# Editing a nanobody against a Burkholderiales helix-turn-helix protein

The target is a helix-turn-helix protein from Burkholderiales, possibly one domain of a larger protein. The binding site is a glutamate-rich surface of helices and adjoining loops.

Target sequence: MDEQRKATLVKAVGRAIAARRAEAGLSQEAVAEALGISREAVSRMETGAAVPSVVRLAELAEIFECELEALIAEASNRKLDQAQRIAEMLDGLTLEKREILMGVIRQVVSGFSKD

Starting nanobody: QVQLVESGGGLVQAGGSLRLSCAVSGRPFNIFVMGWFRQAPGKEREFVAGISRRGRRTYVADSAKGRFTISRDNAKNSVYLQMDSLKPEDTALYYCAANLRGYPYDSDKFLREGYWGQGTQVTVSS

Structure prediction before any mutation:
Amino acid sequence: MDEQRKATLVKAVGRAIAARRAEAGLSQEAVAEALGISREAVSRMETGAAVPSVVRLAELAEIFECELEALIAEASNRKLDQAQRIAEMLDGLTLEKREILMGVIRQVVSGFSKD
Amino acid sequence: QVQLVESGGGLVQAGGSLRLSCAVSGRPFNIFVMGWFRQAPGKEREFVAGISRRGRRTYVADSAKGRFTISRDNAKNSVYLQMDSLKPEDTALYYCAANLRGYPYDSDKFLREGYWGQGTQVTVSS
């Protein structure tokens, strides 16, 4: 993984940490106390200046009462939201109509990917 | 100056129910993992139940599973223990505990680092 892709991933994880912390109603100071680290260390994880270990991410998921995946998948939230919207569109359709729509989507996606 | 005040203890017949309450003050309640412990005479303090900061995750000791339920109301700064189908073996001094660190099931962290109330007596008669 090149340095640009690494930096992008680390910043996305940092944004996910900040978002889940805010949803949990916790300040950076409260998280720091829970982990036994400085507030500055929490801030560095949230900005992408420090790379949290897998163990650290698991600890944060426990503190925030979220799934570990929510701290890793922040960069793909747009795709997940779009997938959920597509699923909602399909819920109102018969199986036959769903299969037709999925075929159309495949053809459009295939056409875009040949650029 | 974290203070924990338990209430709701008393004398009850076997098979009965009690609801314990614990009010917490001095710091924002939502930063605490909360637990209930109990201590029978001549025994060590033992874990009964724990609850996460937002209340999404709860843990109950095997001796109390299916009978005891822990809950919290962060708007009222309180944690509760609903005790049903009480047995004489449940007779003990029940303590509320709070911890800034660890997990709701981590009894060692509560014992070493926790804030504690004075306890409320539960007595279950035959």

Residues are numbered sequentially along each chain, without an antibody numbering scheme. Every structure and effect on binding described here comes from computation, not experiment.

The nanobody's CDR2 loop lies against target Glu62 and Glu65, CDR1 reaches target Gly25, Ala30 and Glu33, and CDR3 meets target Ala34 and Glu62. Each mutant is built from and compared with the current lead, initially the starting nanobody. Edited residues always belong to the binder.

## Arg53 to Leu

Taken on its own, Arg53 to Leu appears to disfavor binding strongly in the model, which finds no reliable pose. Arg53, in CDR2, hydrogen-bonds to target Glu65 through its backbone. Leucine could do that too, so the cause may be the loss of positive charge near an acidic surface.

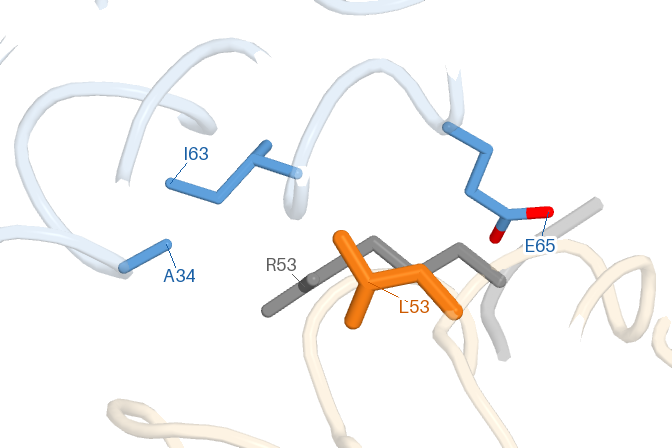
Arg53 to Leu near target Ala34, Ile63 and Glu65, with the old side chain gray, the new one orange and target residues blue. The close-ups each come from a single predicted structure, whose polar contacts are dashed; a bond that most other predictions lack is treated as absent in the text.

## Arg56 to Tyr

Should the binder carry Arg56 to Tyr, its predicted affinity will hold roughly steady, so the lead stays. This CDR2 position keeps its backbone hydrogen bond and packing with target Glu65. The arginine side chain's bond to the Glu65 backbone disappears, and seems dispensable.

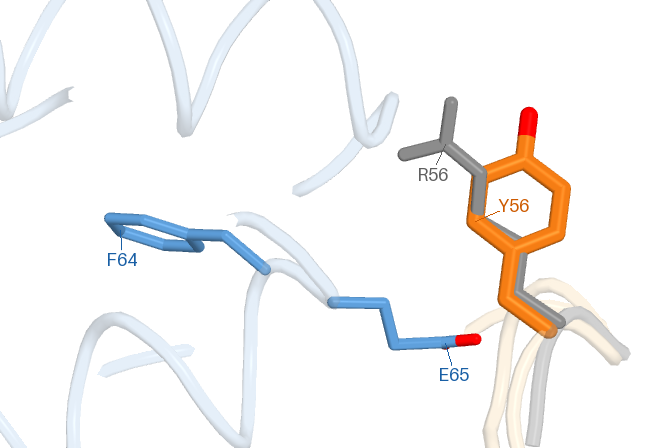
Arg56 to Tyr beside target Phe64 and Glu65.

## Ser52 to Tyr and Arg101 to Leu

With Ser52 to Tyr and Arg101 to Leu, the binder is predicted to bind far more loosely, and cannot be placed with confidence. Ser52 in CDR2 hydrogen-bonds to target Glu65, while Arg101 in CDR3 rests against target Ala34. Tyrosine may crowd CDR2 and leucine removes a charge, but their effects cannot be separated.

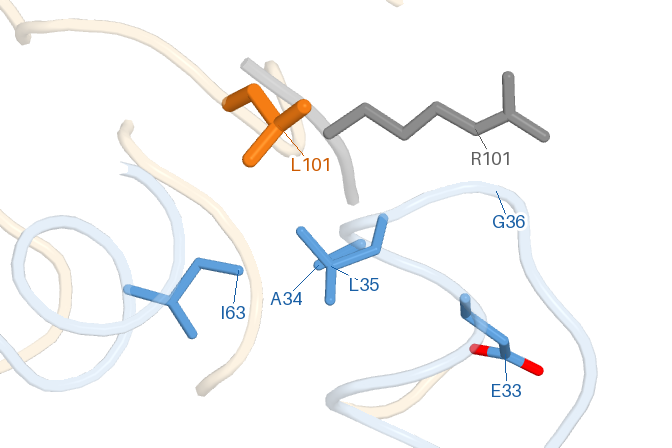
Arg101 to Leu near target Glu33, Ala34 and Leu35.

## Arg57 to Leu

In this binder, Arg57 to Leu reduces predicted binding. Arg57, in CDR2, forms a salt bridge with target Glu62, hydrogen-bonds to the target Cys66 backbone and lies against Glu62 and Glu65. Leucine has no polar tip for those bonds and only grazes Glu65.

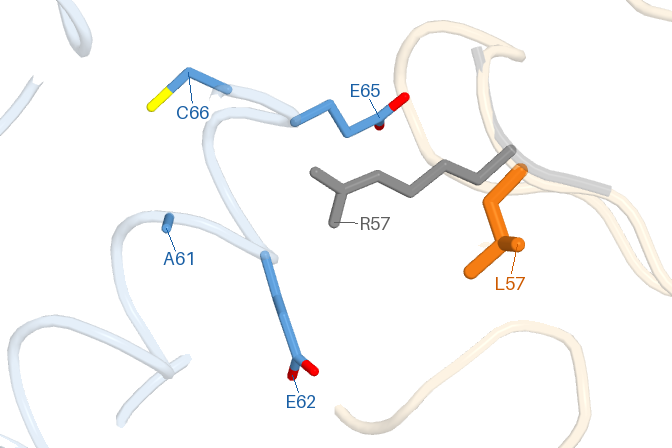
Arg57 to Leu beside target Glu62, Glu65 and Cys66.

## Arg27 to Leu and Arg101 to Glu

On this prediction, Arg27 to Leu with Arg101 to Glu would make binding much weaker, leaving no dependable pose. Leucine cannot keep the salt bridge from Arg27, in CDR1, to target Glu33. Glutamate at 101 also brings negative charge near Glu33, so either edit could contribute.

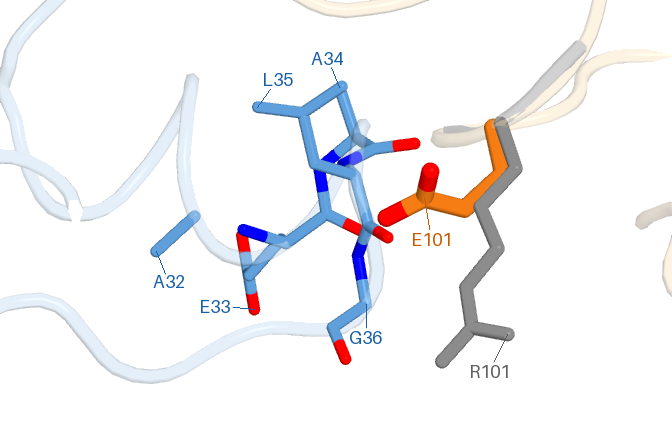
Arg101 to Glu, overlaid on the earlier design's pose, near target Glu33 and Ala34.

## Arg53 to Gly and Arg57 to Gly

Taken together, Arg53 to Gly and Arg57 to Gly appear to disfavor modelled binding heavily, and the pose becomes uncertain. The pair removes positive charge, including the partner for target Glu62. The glycines may also loosen the backbone that meets target Glu65.

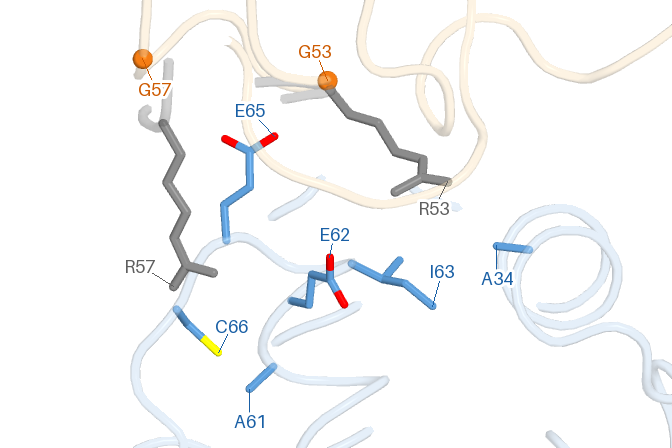
Arg53 to Gly and Arg57 to Gly near target Glu62, Glu65 and Cys66.

## Arg54 to Pro

Should the binder carry Arg54 to Pro, its affinity is expected to fall. Arg54, in CDR2, hydrogen-bonds to the backbones of target Glu23 and Phe64, and through its own backbone to Glu65. Proline still touches target Ala24 and Glu65, but lacks both the polar side chain and a backbone NH.

Binder Arg53 and Gly55 also lose their bonds to Glu65, and Arg57 its salt bridge. New contacts from binder Arg53 and Arg56 apparently do not compensate.

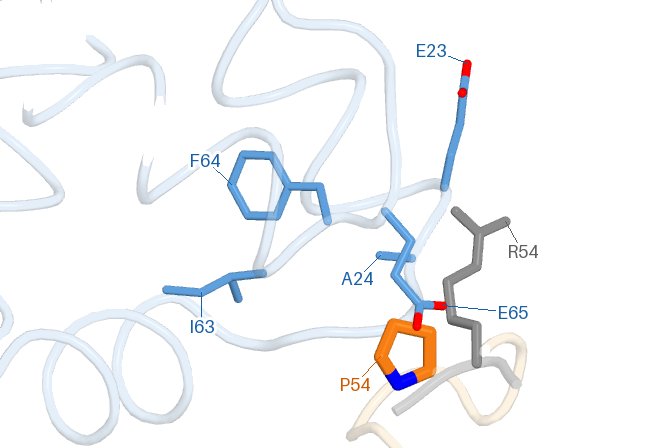
Arg54 to Pro among target Glu23, Ala24, Phe64 and Glu65.

## Ser52 to Gly

Once Ser52 to Gly is adopted, the binder is predicted to bind more tightly, and this mutant becomes the current lead. Glycine gives up serine's hydrogen bond and most of its contact with target Glu65. The backbone of binder Arg57 now bonds to Glu65, while that of Gly55 lets go. Removing the side chain may let the loop settle more comfortably around the glutamate.

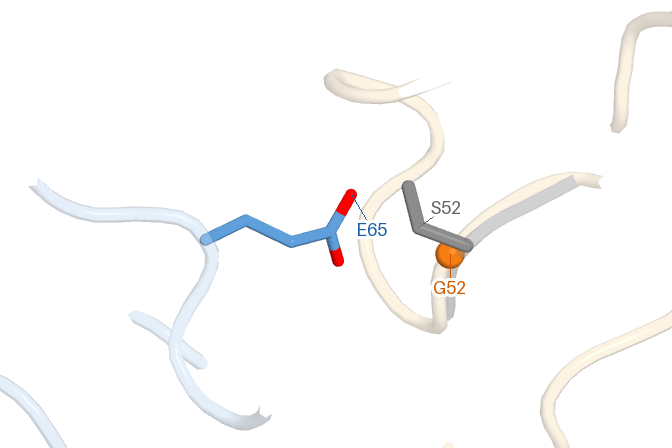
Ser52 to Gly beside target Glu65.

## Gly52 to Asp and Arg101 to Lys

In this binder, Gly52 to Asp with Arg101 to Lys sharply reduces predicted binding, and no convincing pose emerges. Aspartate would put a negative charge beside target Glu65. Lysine keeps the charge near target Ala34 but changes the side chain's shape. Repulsion at 52 is plausible, though neither edit is tested alone.

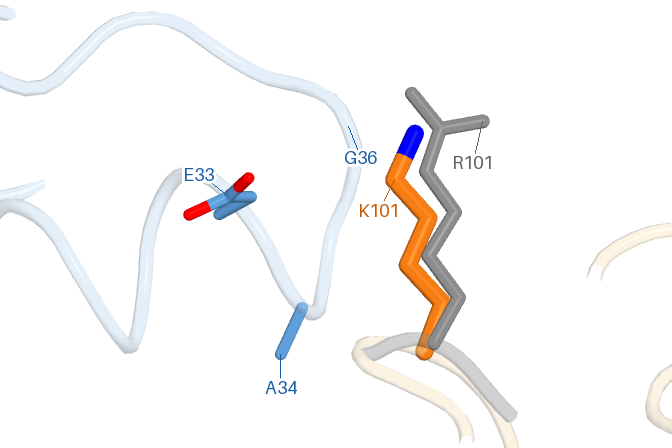
Arg101 to Lys, overlaid on the earlier design's pose, near target Glu33 and Ala34.

## Gly52 to Ser and Arg54 to Ile

On this prediction, Gly52 to Ser with Arg54 to Ile would make binding far weaker. Serine regains its bond to target Glu65 as binder Arg57 loses its backbone bond there, undoing the earlier change. Isoleucine still contacts target Ala24 and Glu65 but cannot bond to the Glu23 and Phe64 backbones, probably adding to the loss.

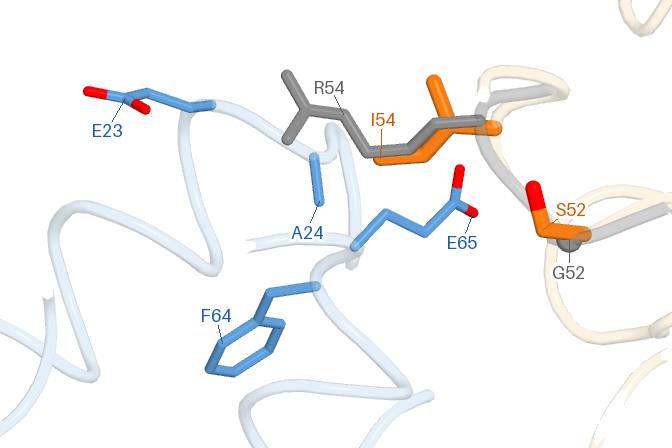
Gly52 to Ser and Arg54 to Ile near target Glu23, Ala24, Phe64 and Glu65.

## Gly52 to Ile and Arg54 to Phe

As a pair, Gly52 to Ile and Arg54 to Phe appear very unfavorable for computed binding, with no trustworthy pose. Isoleucine adds bulk beside target Glu65, and phenylalanine lacks arginine's hydrogen-bond donors. Either could unsettle CDR2.

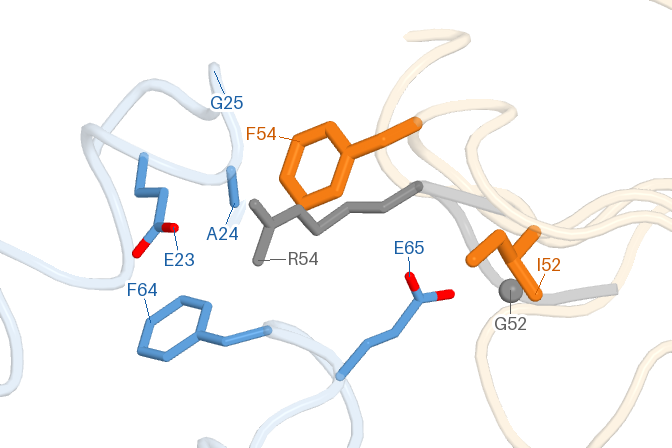
Gly52 to Ile and Arg54 to Phe near target Glu23, Phe64 and Glu65.

## Gly55 to Pro

Should the binder carry Gly55 to Pro, its predicted affinity will fall steeply, and its placement becomes unreliable. Gly55 only brushes target Glu65 in the lead, so lost contact explains little. Glycine permits backbone angles that proline forbids, and the CDR2 turn may need them.

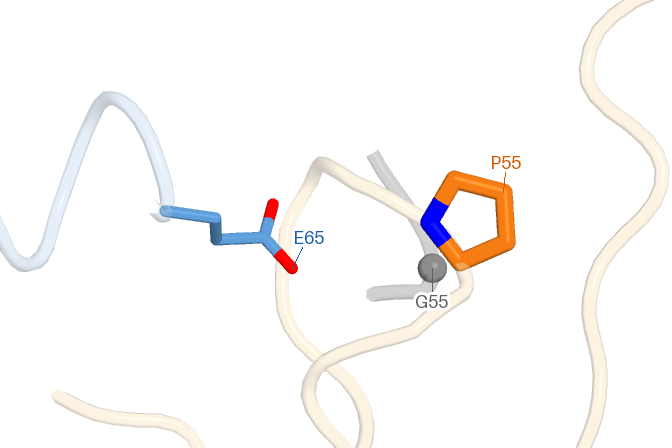
Gly55 to Pro, overlaid on the earlier design's pose, beside target Glu65.

## Gly55 to Met and Arg56 to Lys

With Gly55 to Met and Arg56 to Lys, the binder is expected to bind much more loosely. Both positions contact target Glu65 as before, although binder Arg54 loses its bond to target Glu23. These contacts hardly explain so large a drop. Strain from replacing the glycine is possible but is not isolated here.

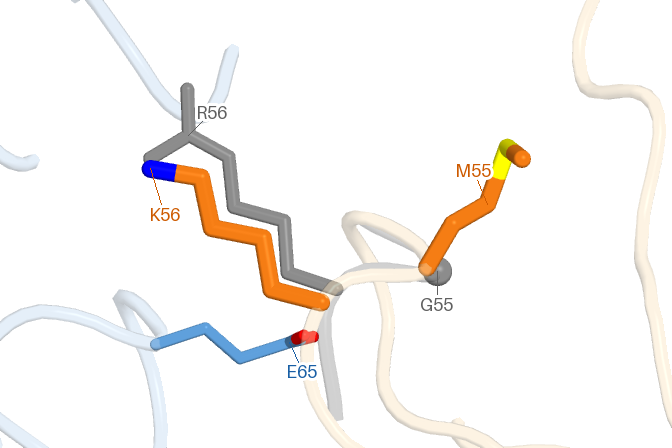
Gly55 to Met and Arg56 to Lys beside target Glu65.

## Arg101 to Asn

In this binder, Arg101 to Asn reduces predicted binding. Arginine rests against target Ala34, whereas the shorter, neutral asparagine only skims Glu33 and Ala34. Binder Gly55 regains its bond to target Glu65, but that seems not to offset the lost reach and charge.

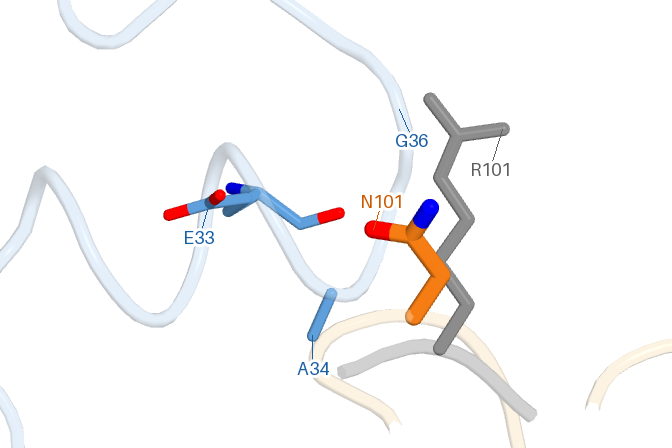
Arg101 to Asn near target Glu33 and Ala34.

## Arg101 to Tyr

On this prediction, Arg101 to Tyr would make binding much weaker. The ring lies against target Glu33 instead of Ala34, and binder Gly55 again bonds to target Glu65. With both a small and a large neutral residue faring worse, positive charge probably matters here.

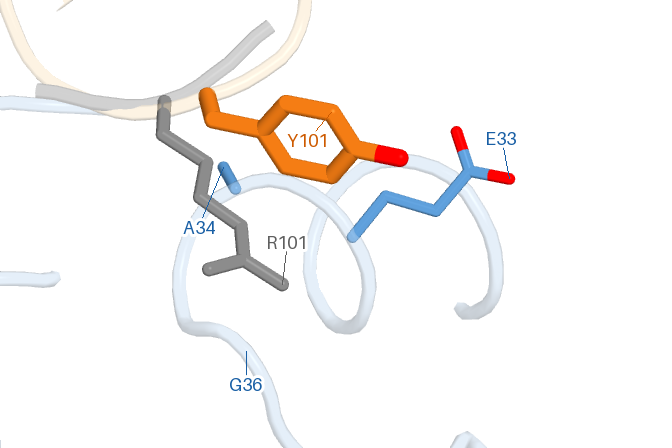
Arg101 to Tyr near target Glu33 and Ala34.

## Arg27 to Lys and Arg56 to Leu

Together, Arg27 to Lys and Arg56 to Leu appear to favor binding in the model, and both pass into the current lead. Lys27 drops the salt bridge to target Glu33 and makes no lasting contact. Binder Arg101 takes up that bridge, leaving target Ala34, whose backbone now bonds to the backbone of binder Gly102.

Leu56 keeps the backbone bond and packing with target Glu65, while binder Arg54 loses its bond to target Glu23. The gain may come from the rearranged CDR3, but neither edit can be credited alone.

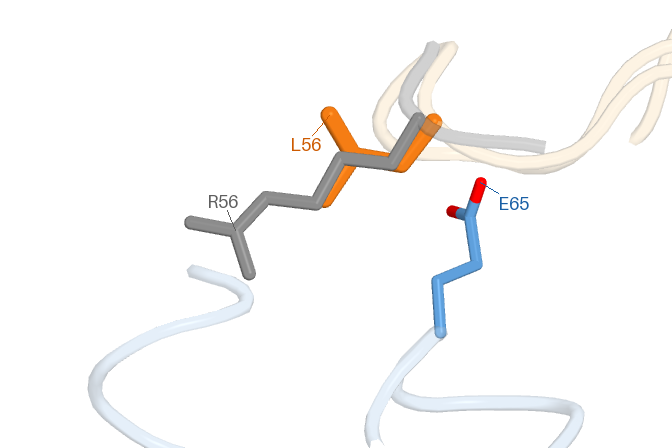
Arg56 to Leu beside target Glu65.

## Arg57 to Lys

Should the binder carry Arg57 to Lys, its affinity is predicted to fall. Lysine keeps the contacts with target Glu65 but loses the Glu62 salt bridge and the bond to the Cys66 backbone, while binder Tyr105 gains a bond to Glu62. Charge alone seems insufficient: arginine's longer, forked side chain can engage both partners.

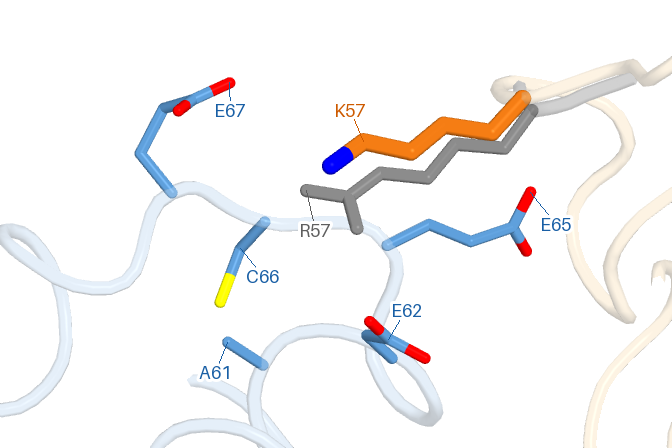
Arg57 to Lys beside target Glu62, Glu65 and Cys66.

## Leu56 to Ile

With Leu56 to Ile, the binder is predicted to bind much as before, so Leu56 stays. Isoleucine preserves the backbone bond and packing with target Glu65, and binder Arg57 adds contact with target Glu62. As with tyrosine earlier, side-chain identity seems secondary here.

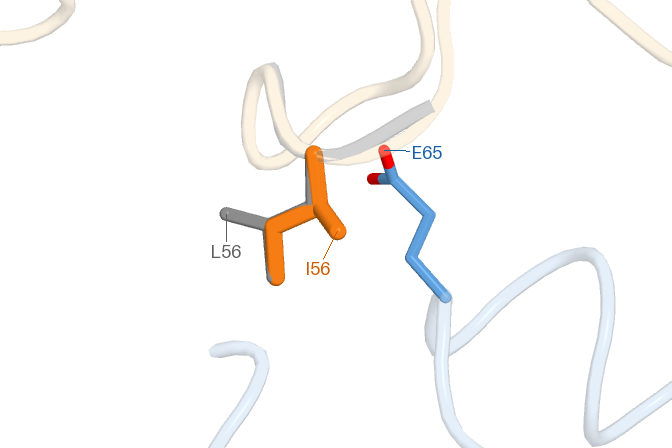
Leu56 to Ile beside target Glu65.

## What this target wants from a binder

The best design carries Arg27 to Lys, Ser52 to Gly and Arg56 to Leu. It is predicted to bind far better than the starting nanobody, with moderate confidence in the modelled interface.

Final nanobody: QVQLVESGGGLVQAGGSLRLSCAVSGKPFNIFVMGWFRQAPGKEREFVAGIGRRGLRTYVADSAKGRFTISRDNAKNSVYLQMDSLKPEDTALYYCAANLRGYPYDSDKFLREGYWGQGTQVTVSS

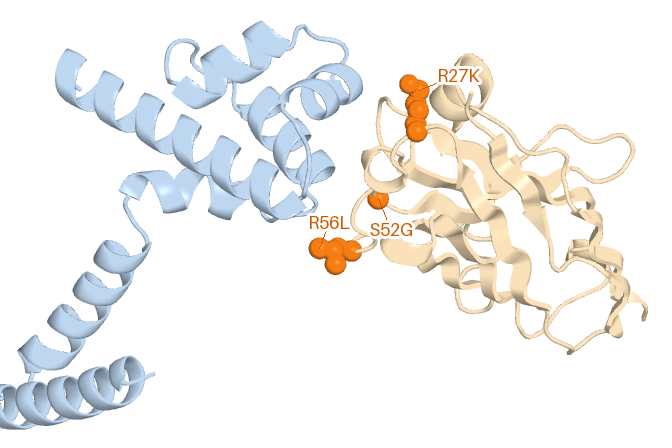
The final complex, with the target pale blue, the binder pale orange and the side chains that differ from the start as orange spheres.

The predictions favor a CDR2 whose backbone, from Arg53 through Arg57, hydrogen-bonds to target Glu65. Glycine is preferred at binder positions 52 and 55, probably for space and loop shape, while position 56 accepts arginine, tyrosine, leucine or isoleucine in the backgrounds tried.

They also favor arginine at key binder positions. Arg57 links target Glu62 and Cys66, Arg54 reaches the target Phe64 backbone, and Arg101 pairs with target Glu33 while neighboring Gly102 bonds to target Ala34. Arg53, which ends up against target Leu26, is also worth keeping, whereas a salt bridge from position 27 is not required.

On these predictions, avoid proline at 54 or 55, neutral replacements for the key arginines, and even lysine at 57. Bulk at 52 and added negative charge near the target's glutamates also look unfavorable, though that evidence comes only from paired edits.